Reshaping a nanobody against a bacterial DUF1311 protein

A tryptophan projecting from a helix was the most distinctive residue of the site considered here, on a bacterial DUF1311 domain-containing protein. Beyond it lay a mixture of charged and aliphatic side chains and a short loop. The binder was a nanobody of 126 residues. All structures and binding outcomes described here came from computation, and none was measured.

Target sequence: MRAVIFILSLLALPLSAKNHPTAECRWLYDRMAALKLAIKQGDALGTREELARWQVEFHNKQCHQYDY

Starting nanobody: QVQLVESGGGPVEAGGSLRLSCAASGRTSGLLTLAWFRQAPGKEREFLSVLRWSSGSTSIADSVKGRFTMSRDPAKITVYLQMNGLKPEDTAVYYCAALRLYRSSGGGGLRYGDDWGQGTQVTVSS

Predicted starting complex, target first:
């Protein structure tokens, strides 16, 4: 006579949010993306050195852990 | 090249508020972001906030979230940092930085521009 209601616990599956970057890591990512685009479009060699410097900072702040 | 001029700094008592301004002039085409930083004596430069110019959307560093907000006036190409509940630890030189992606005239390629202001001093007394 009564329906079984054991199903609701499965509806609480963790909705994994993406690991959102901090504001600083987002800022670093956007700067590197702009530099990569400028390099791809034929920018000067000094831009490659600047990109490398910001890649070091991105690593030091552990920004790779986030989803962009 | 973009010229950035910060203003609105000065002395303020703890618990007080200030609004900093950063006015951009010169070559502002291709403006992607404007950001606020600060540097206290003997400390590394600290990221505070960024505004994406195309949308006006902002992101604030966790250390100041809830006290500092960023906004813009697109007609003046100006961004603001509203600082509330100021503490002596907020004493620093505050800098604004602009990121641009623009086309160079001679080669037709995209170029990267990264310009910084001279800074404005904020001093919070207890």
């Amino acid at each position: 006579m009564r329906a079984v209601i054991f199903i609701l616990s499965l509806l609480a599956l963790p909705l994994s949010a993406k690991n959102h970057p901090t504001a600083e890591c987002r800022w670093l990512y956007d700067r590197m993306a702009a530099l990569k685009l400028a390099i791809k479009q034929g920018d000067a060699l000094g831009t490659r050195e600047e990109l490398a410097r910001w890649q070091v900072e991105f690593h030091n702040k552990q920004c790779h852990q986030y989803d962009y | 090249q973009v010229q950035l001029v910060e203003s609105g700094g000065g002395p303020v008592e703890a618990g007080g508020s200030l609004r900093l301004s950063c006015a951009a002039s010169g070559r502002t085409s291709g403006l992607l972001t404007l950001a606020w930083f600060r540097q206290a004596p003997g400390k590394e430069r600290e990221f505070l906030s960024v505004l994406r110019w195309s949308s006006g959307s902002t992101s604030i560093a966790d250390s100041v979230k809830g006290r500092f907000t960023m906004s813009r006036d697109p007609a003046k190409i100006t961004v603001y940092l509203q600082m509330n509940g100021l503490k002596p630890e907020d004493t620093a030189v505050y800098y604004c930085a602009a990121l641009r992606l623009y086309r160079s005239s001679g080669g037709g390629g995209l170029r990267y521009g990264d310009d910084w202001g001279q800074g404005t001093q904020v001093t919070v007394s207890s």

Residues are numbered sequentially along each chain, not by an antibody scheme. In the starting model, the binder's F37, F47 and V50 gathered around the target's W27. From the binder's CDR3 loop, L101 and L110 met target L37, R111 met target D43, and Y112 and D114 engaged the target's R31 and E50. Each step applied one or more swaps to the parent, the leading design at that point.

Step 1. Bearing L32R+L99D, the binder was predicted to bind the target much more strongly. In CDR1, L32 had only grazed target A34, whereas R32 rested against it. In CDR3, L99 had lain against target R31, and D99 touched it only lightly, though it brought a negative charge near that arginine. Elsewhere, an unfavorable approach of binder R52 to target R26 disappeared, as did the packing of L101 on target L37 and the hydrogen bond from Y112 to target E50. Better charge matching may explain the gain, but neither swap could be credited alone. This variant became the parent.

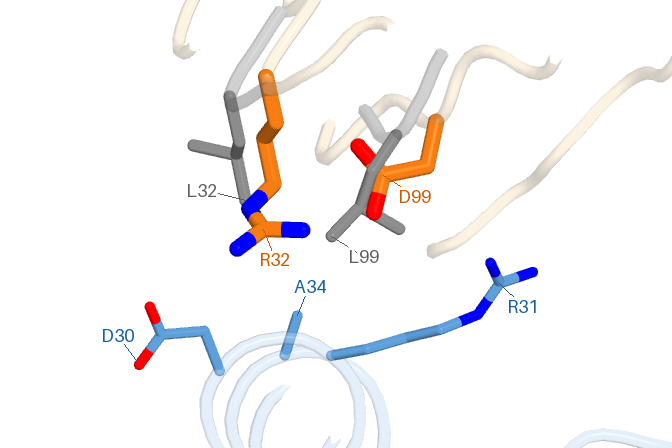
L99D and L32R beside target D30, R31 and A34, with old side chains in gray, new ones in orange and target residues in blue. Only one of the repeated predictions is pictured each time, with dashes for its possible hydrogen bonds; the text follows the consensus of the predictions, so the two can differ.

Step 2. In the A35L+V50R+L110Y+R111H variant, the modelled interaction was greatly weakened, and no reliable complex emerged. In the parent, binder A35 and V50 had adjoined target W27, L110 had covered target L37 and Q41, and R111 had met target D43. Three of the swaps added bulk, so crowding was plausible, but the cause could not be assigned.

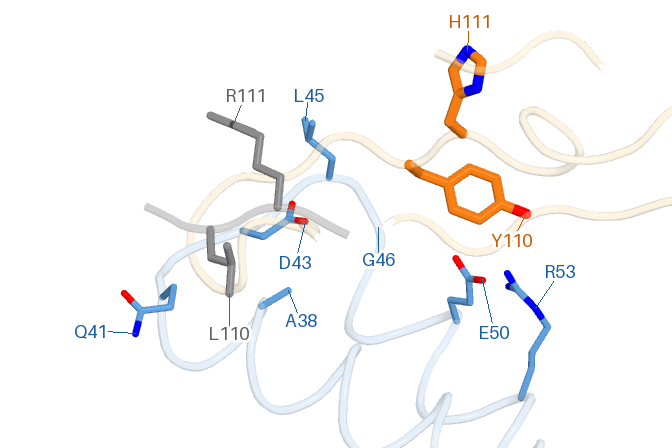
L110Y and R111H, laid onto the parent's pose, near target Q41, D43 and E50.

Step 3. V50I+D99V seemed, in the model, to diminish affinity sharply, leaving the binder without a dependable placement. Isoleucine added a carbon to the CDR2 side chain facing target W27, and valine removed the negative charge near target R31. Either might have been responsible.

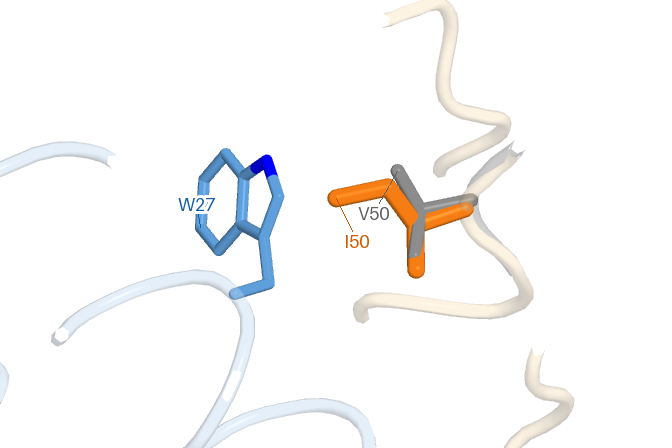
V50I, laid onto the parent's pose, beside target W27.

Step 4. In silico, the D114N variant's affinity improved over the parent's. Binder D114 had formed a salt bridge with target R31, but it also sat near the like charge of target E50. N114 stayed against R31 and hydrogen-bonded to both. An amide can donate and accept hydrogen bonds, which probably suited this pair of opposite charges better than a carboxylate did. The swap was carried forward.

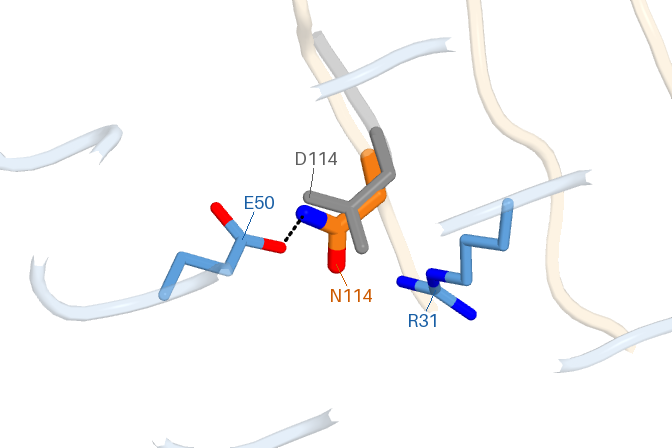
D114N with target R31 and E50.

Step 5. With L110R, the binder was expected to bind far less strongly. Leucine had spanned target L37 and Q41, whereas arginine kept only Q41, and binder N114 also lost its packing against target R31. The nonpolar contact between the two leucines was apparently one that a long, charged side chain could not replace.

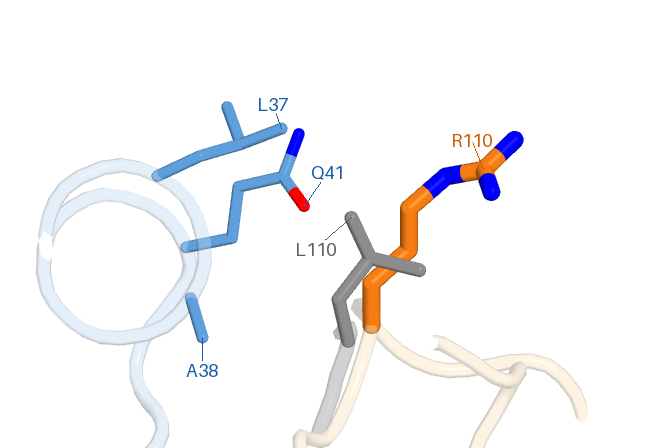
L110R with target L37, A38 and Q41.

Step 6. In the A35S+V50P+S59I+G109S variant, the predicted interaction was severely weakened, with no trustworthy binding geometry. Binder A35, S59 and G109 had only brushed target W27, A23 and Q41, respectively, while V50 had pressed against W27. Proline may have distorted the strand at position 50, although the other three swaps could not be excluded.

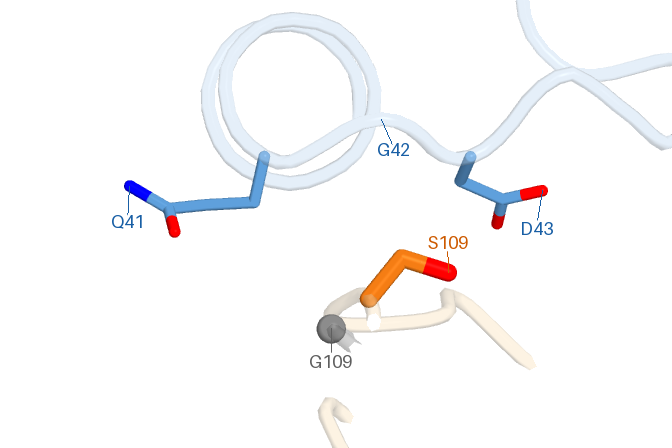
G109S near target Q41, G42 and D43.

Step 7. R32N+G109D+R111S+Y112A appeared to reduce computed affinity greatly, and the complex could not be modelled with confidence. Binder R32 had hydrogen-bonded to the backbone of target D30, and R111 had lain against target D43. Y112 had reached the target's R31, A34, L35, E50 and the D43 backbone. Shortening all three probably removed much of the interface, while G109D added an acid near target Q41.

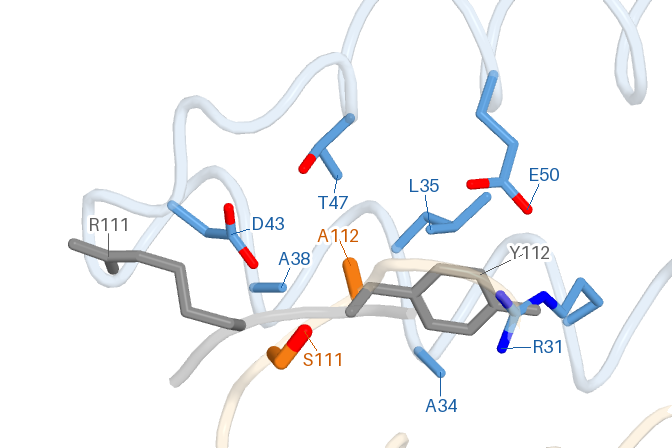
Y112A and R111S among target R31, L35, D43 and E50.

Step 8. The S29D variant's predicted affinity was on par with the parent's. Neither serine nor aspartate at this CDR1 position made lasting contact with the target, so the new charge presumably had little to act on. The parent was retained.

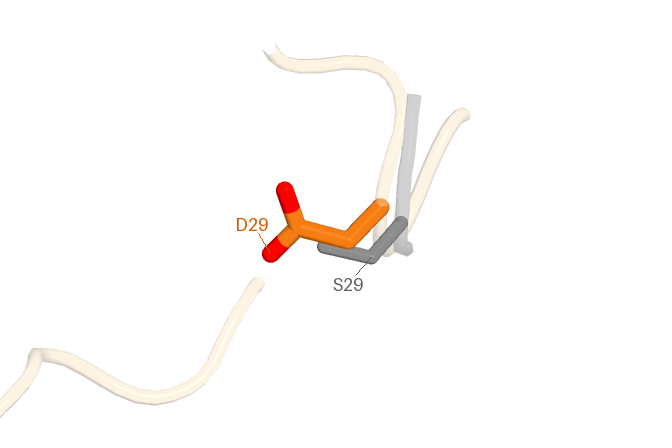
S29D, with no target residue close enough to be drawn.

Step 9. Carrying R32L+R111L+Y112L+N114I, the binder was predicted to bind less strongly, and it shifted on the target. Binder L32 lost steady contact, and L111 met target E50 instead of D43. L112 and I114 both lay against target R31 and W54, but the side-chain hydrogen bonds of Y112 and N114 were gone. Binder T33, D99 and R103 gained contacts with target W27, R31 and D43, respectively, while L110 left target L37 and Q41. The new contacts apparently did not repay those lost.

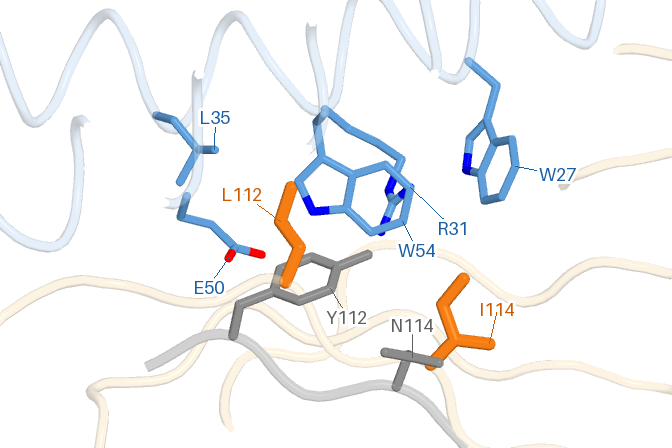
Y112L and N114I near target R31, L35, E50 and W54, with the parent laid onto the new pose.

Step 10. In the L110P+Y112I variant, the computed interaction was far weaker, and no convincing arrangement was found. The swaps replaced the leucine against target L37 and the aromatic ring against target A34, L35 and E50. Proline also restricts the backbone, so altered loop shape and lost packing were both possible causes.

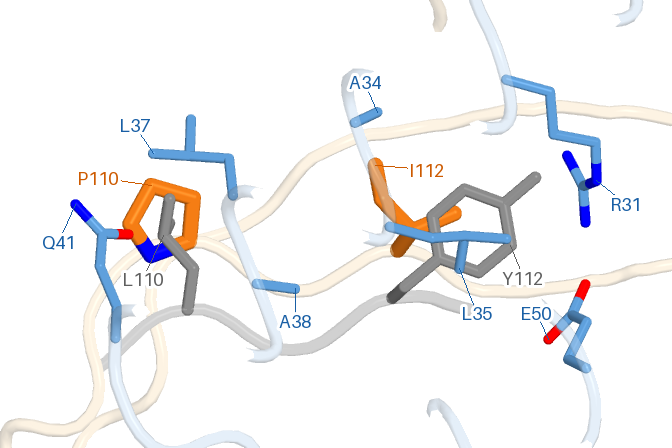
Y112I and L110P near target R31, L35, L37, Q41 and E50.

Step 11. V50A seemed to leave predicted affinity intact. Alanine still lay against target W27, as valine had, suggesting that a small nonpolar side chain was enough there. With no clear gain, the parent kept V50.

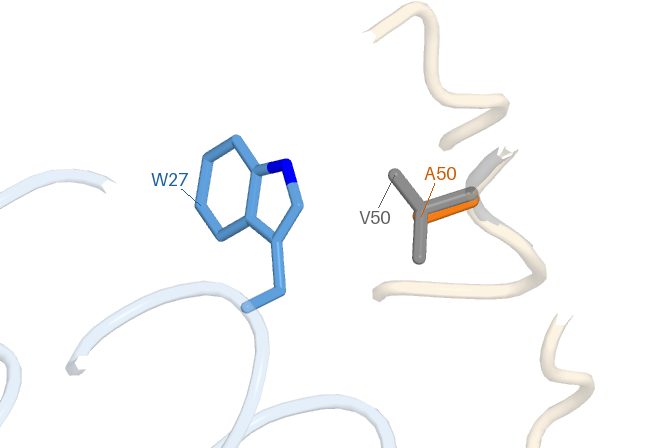
V50A beside target W27.

Step 12. In silico, the V50I+S59A variant's affinity fell far below the parent's, and its placement became uncertain. S59A removed a hydroxyl from a residue that scarcely reached target A23. V50I, facing target W27, had now appeared in two sharp declines, whereas alanine was tolerated. This suggested limited room beside the tryptophan, although V50I was not tested alone.

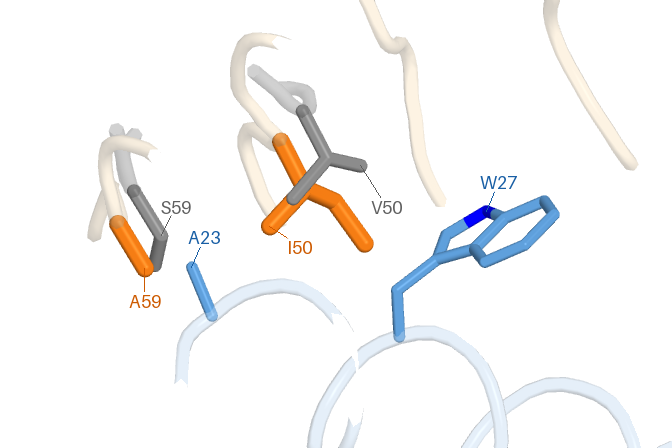
V50I and S59A with target A23 and W27.

Step 13. Bearing L101S, the binder was modelled as binding much less strongly, with no well-defined complex. L101 had made only glancing contact with target A34, L37 and A38, which hardly explained so large a loss. The leucine may have shielded this nonpolar patch or supported the shape of CDR3.

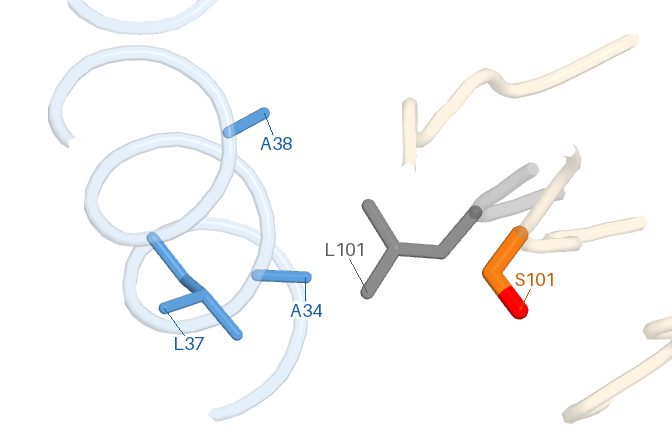
L101S near target A34, L37 and A38.

Step 14. In the D99Y variant, the predicted interaction was greatly weakened, and the binder found no credible position. D99 had touched target R31 only lightly, but tyrosine both removed a complementary charge and introduced a large ring. Since the uncharged leucine of the starting design had allowed a complex, bulk may have mattered as well as charge.

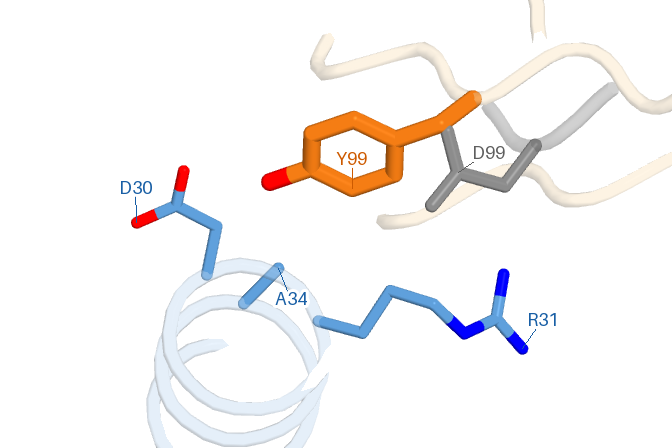
D99Y near target D30, R31 and A34.

Step 15. T33W+G109N appeared to lower modelled affinity steeply. Binder T33 had just skimmed target W27, and W33 now lay against it. Position 109 exchanged a faint contact with target Q41 for packing against target G42. Binder R32, however, lost its contact with target A34, so the added packing may have come at a neighbor's expense.

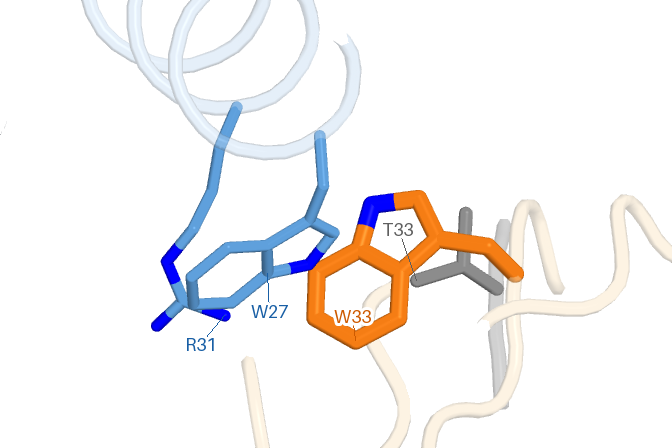
T33W with target W27 and R31.

Step 16. The T33F variant's computed affinity dropped far below the parent's. The new ring settled against target D30 rather than W27. Binder R32 again left target A34, and N114 lost both its packing on target R31 and its hydrogen bond to target E50. Together with step 15, this suggested that an aromatic ring at position 33 pushed other contacts out of register.

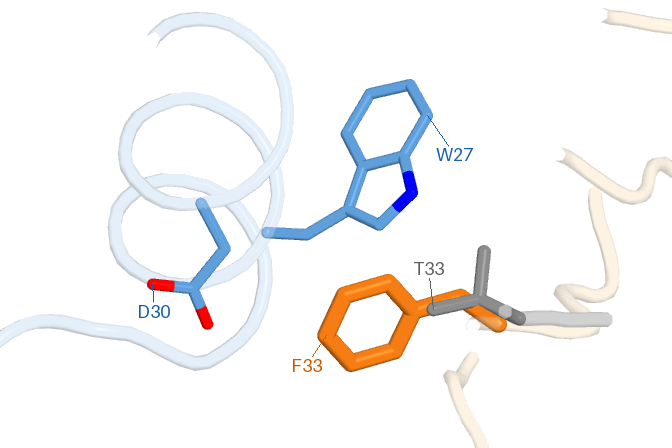
T33F with target W27 and D30.

Step 17. With N114V, the binder was predicted to bind less strongly. Valine could not form the asparagine's hydrogen bonds to target R31 and E50, and it hardly reached either. Binder Y112 also lost its packing on E50 and its backbone hydrogen bond to target D43. The charged pair seemed to need a polar partner.

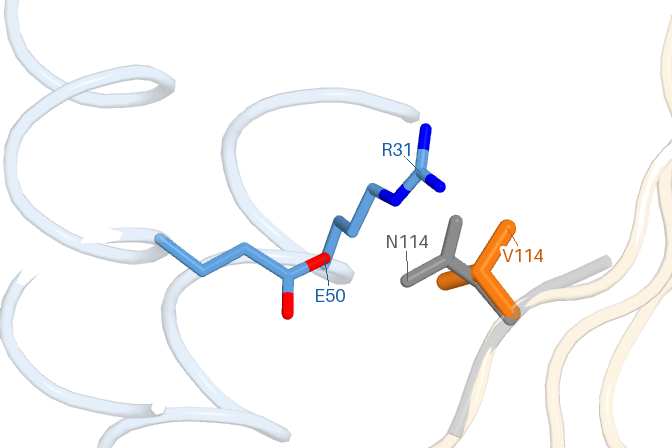
N114V with target R31 and E50.

Step 18. In the Y102F+R103K+Y112F+N114S variant, the predicted interaction was strengthened. Binder positions 102 and 103 had no persistent target contact before or after. F112 gave up the tyrosine's hydrogen bond to target R31 but lay against that residue, keeping the contacts with target A34, L35 and E50 and the backbone bond to D43. S114 no longer packed against R31, yet still hydrogen-bonded to it and to E50. The tyrosine hydroxyl thus looked dispensable in this setting, though no single swap could claim the gain. All four were kept.

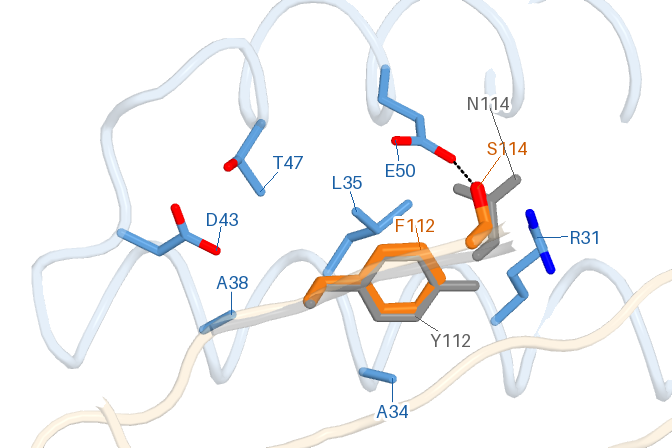
Y112F and N114S among target R31, A34, L35, D43 and E50.

The design from step 18 was the best overall, with a confidently modelled interface and predicted binding far stronger than at the start. It differed from the starting nanobody by L32R+L99D+Y102F+R103K+Y112F+D114S.

Final nanobody: QVQLVESGGGPVEAGGSLRLSCAASGRTSGLRTLAWFRQAPGKEREFLSVLRWSSGSTSIADSVKGRFTMSRDPAKITVYLQMNGLKPEDTAVYYCAADRLFKSSGGGGLRFGSDWGQGTQVTVSS

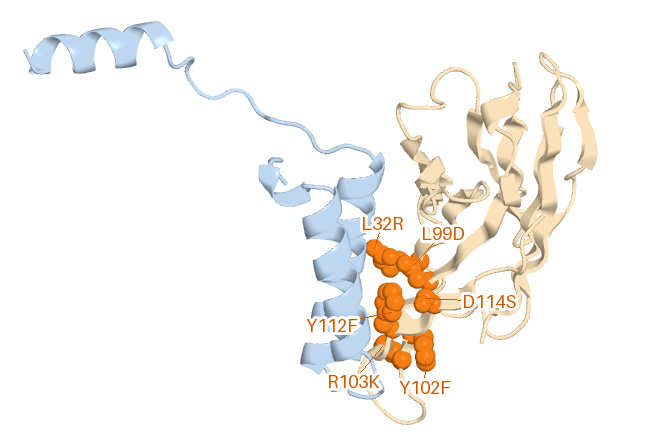
The final complex, with the target in pale blue, the binder in pale orange and the side chains that differ from the start as orange spheres.

The predictions favored a binder that covered the target's nonpolar patches and matched its charges without crowding. Target W27 was held by binder F37 and F47, which were never varied, and by a small nonpolar residue at position 50, either valine or alanine. Along the helix, the favored design placed R32 against target A34 and the D30 backbone, L101 against A34, and L110 against target L37 and Q41.

Around target R31 and E50, the models favored an aromatic ring at binder position 112, which also reached target A34 and L35, and a neutral hydrogen-bonding residue, asparagine or serine, at 114. In the final model, binder D99 and R111 formed salt bridges with target R31 and D43, respectively, although neither pairing was tested in isolation.

The predictions disfavored aromatic rings at binder positions 33 and 99, serine or arginine in place of the leucines at 101 and 110, respectively, and an acidic or nonpolar residue at 114. Less certainly, they also argued against anything larger than valine at position 50.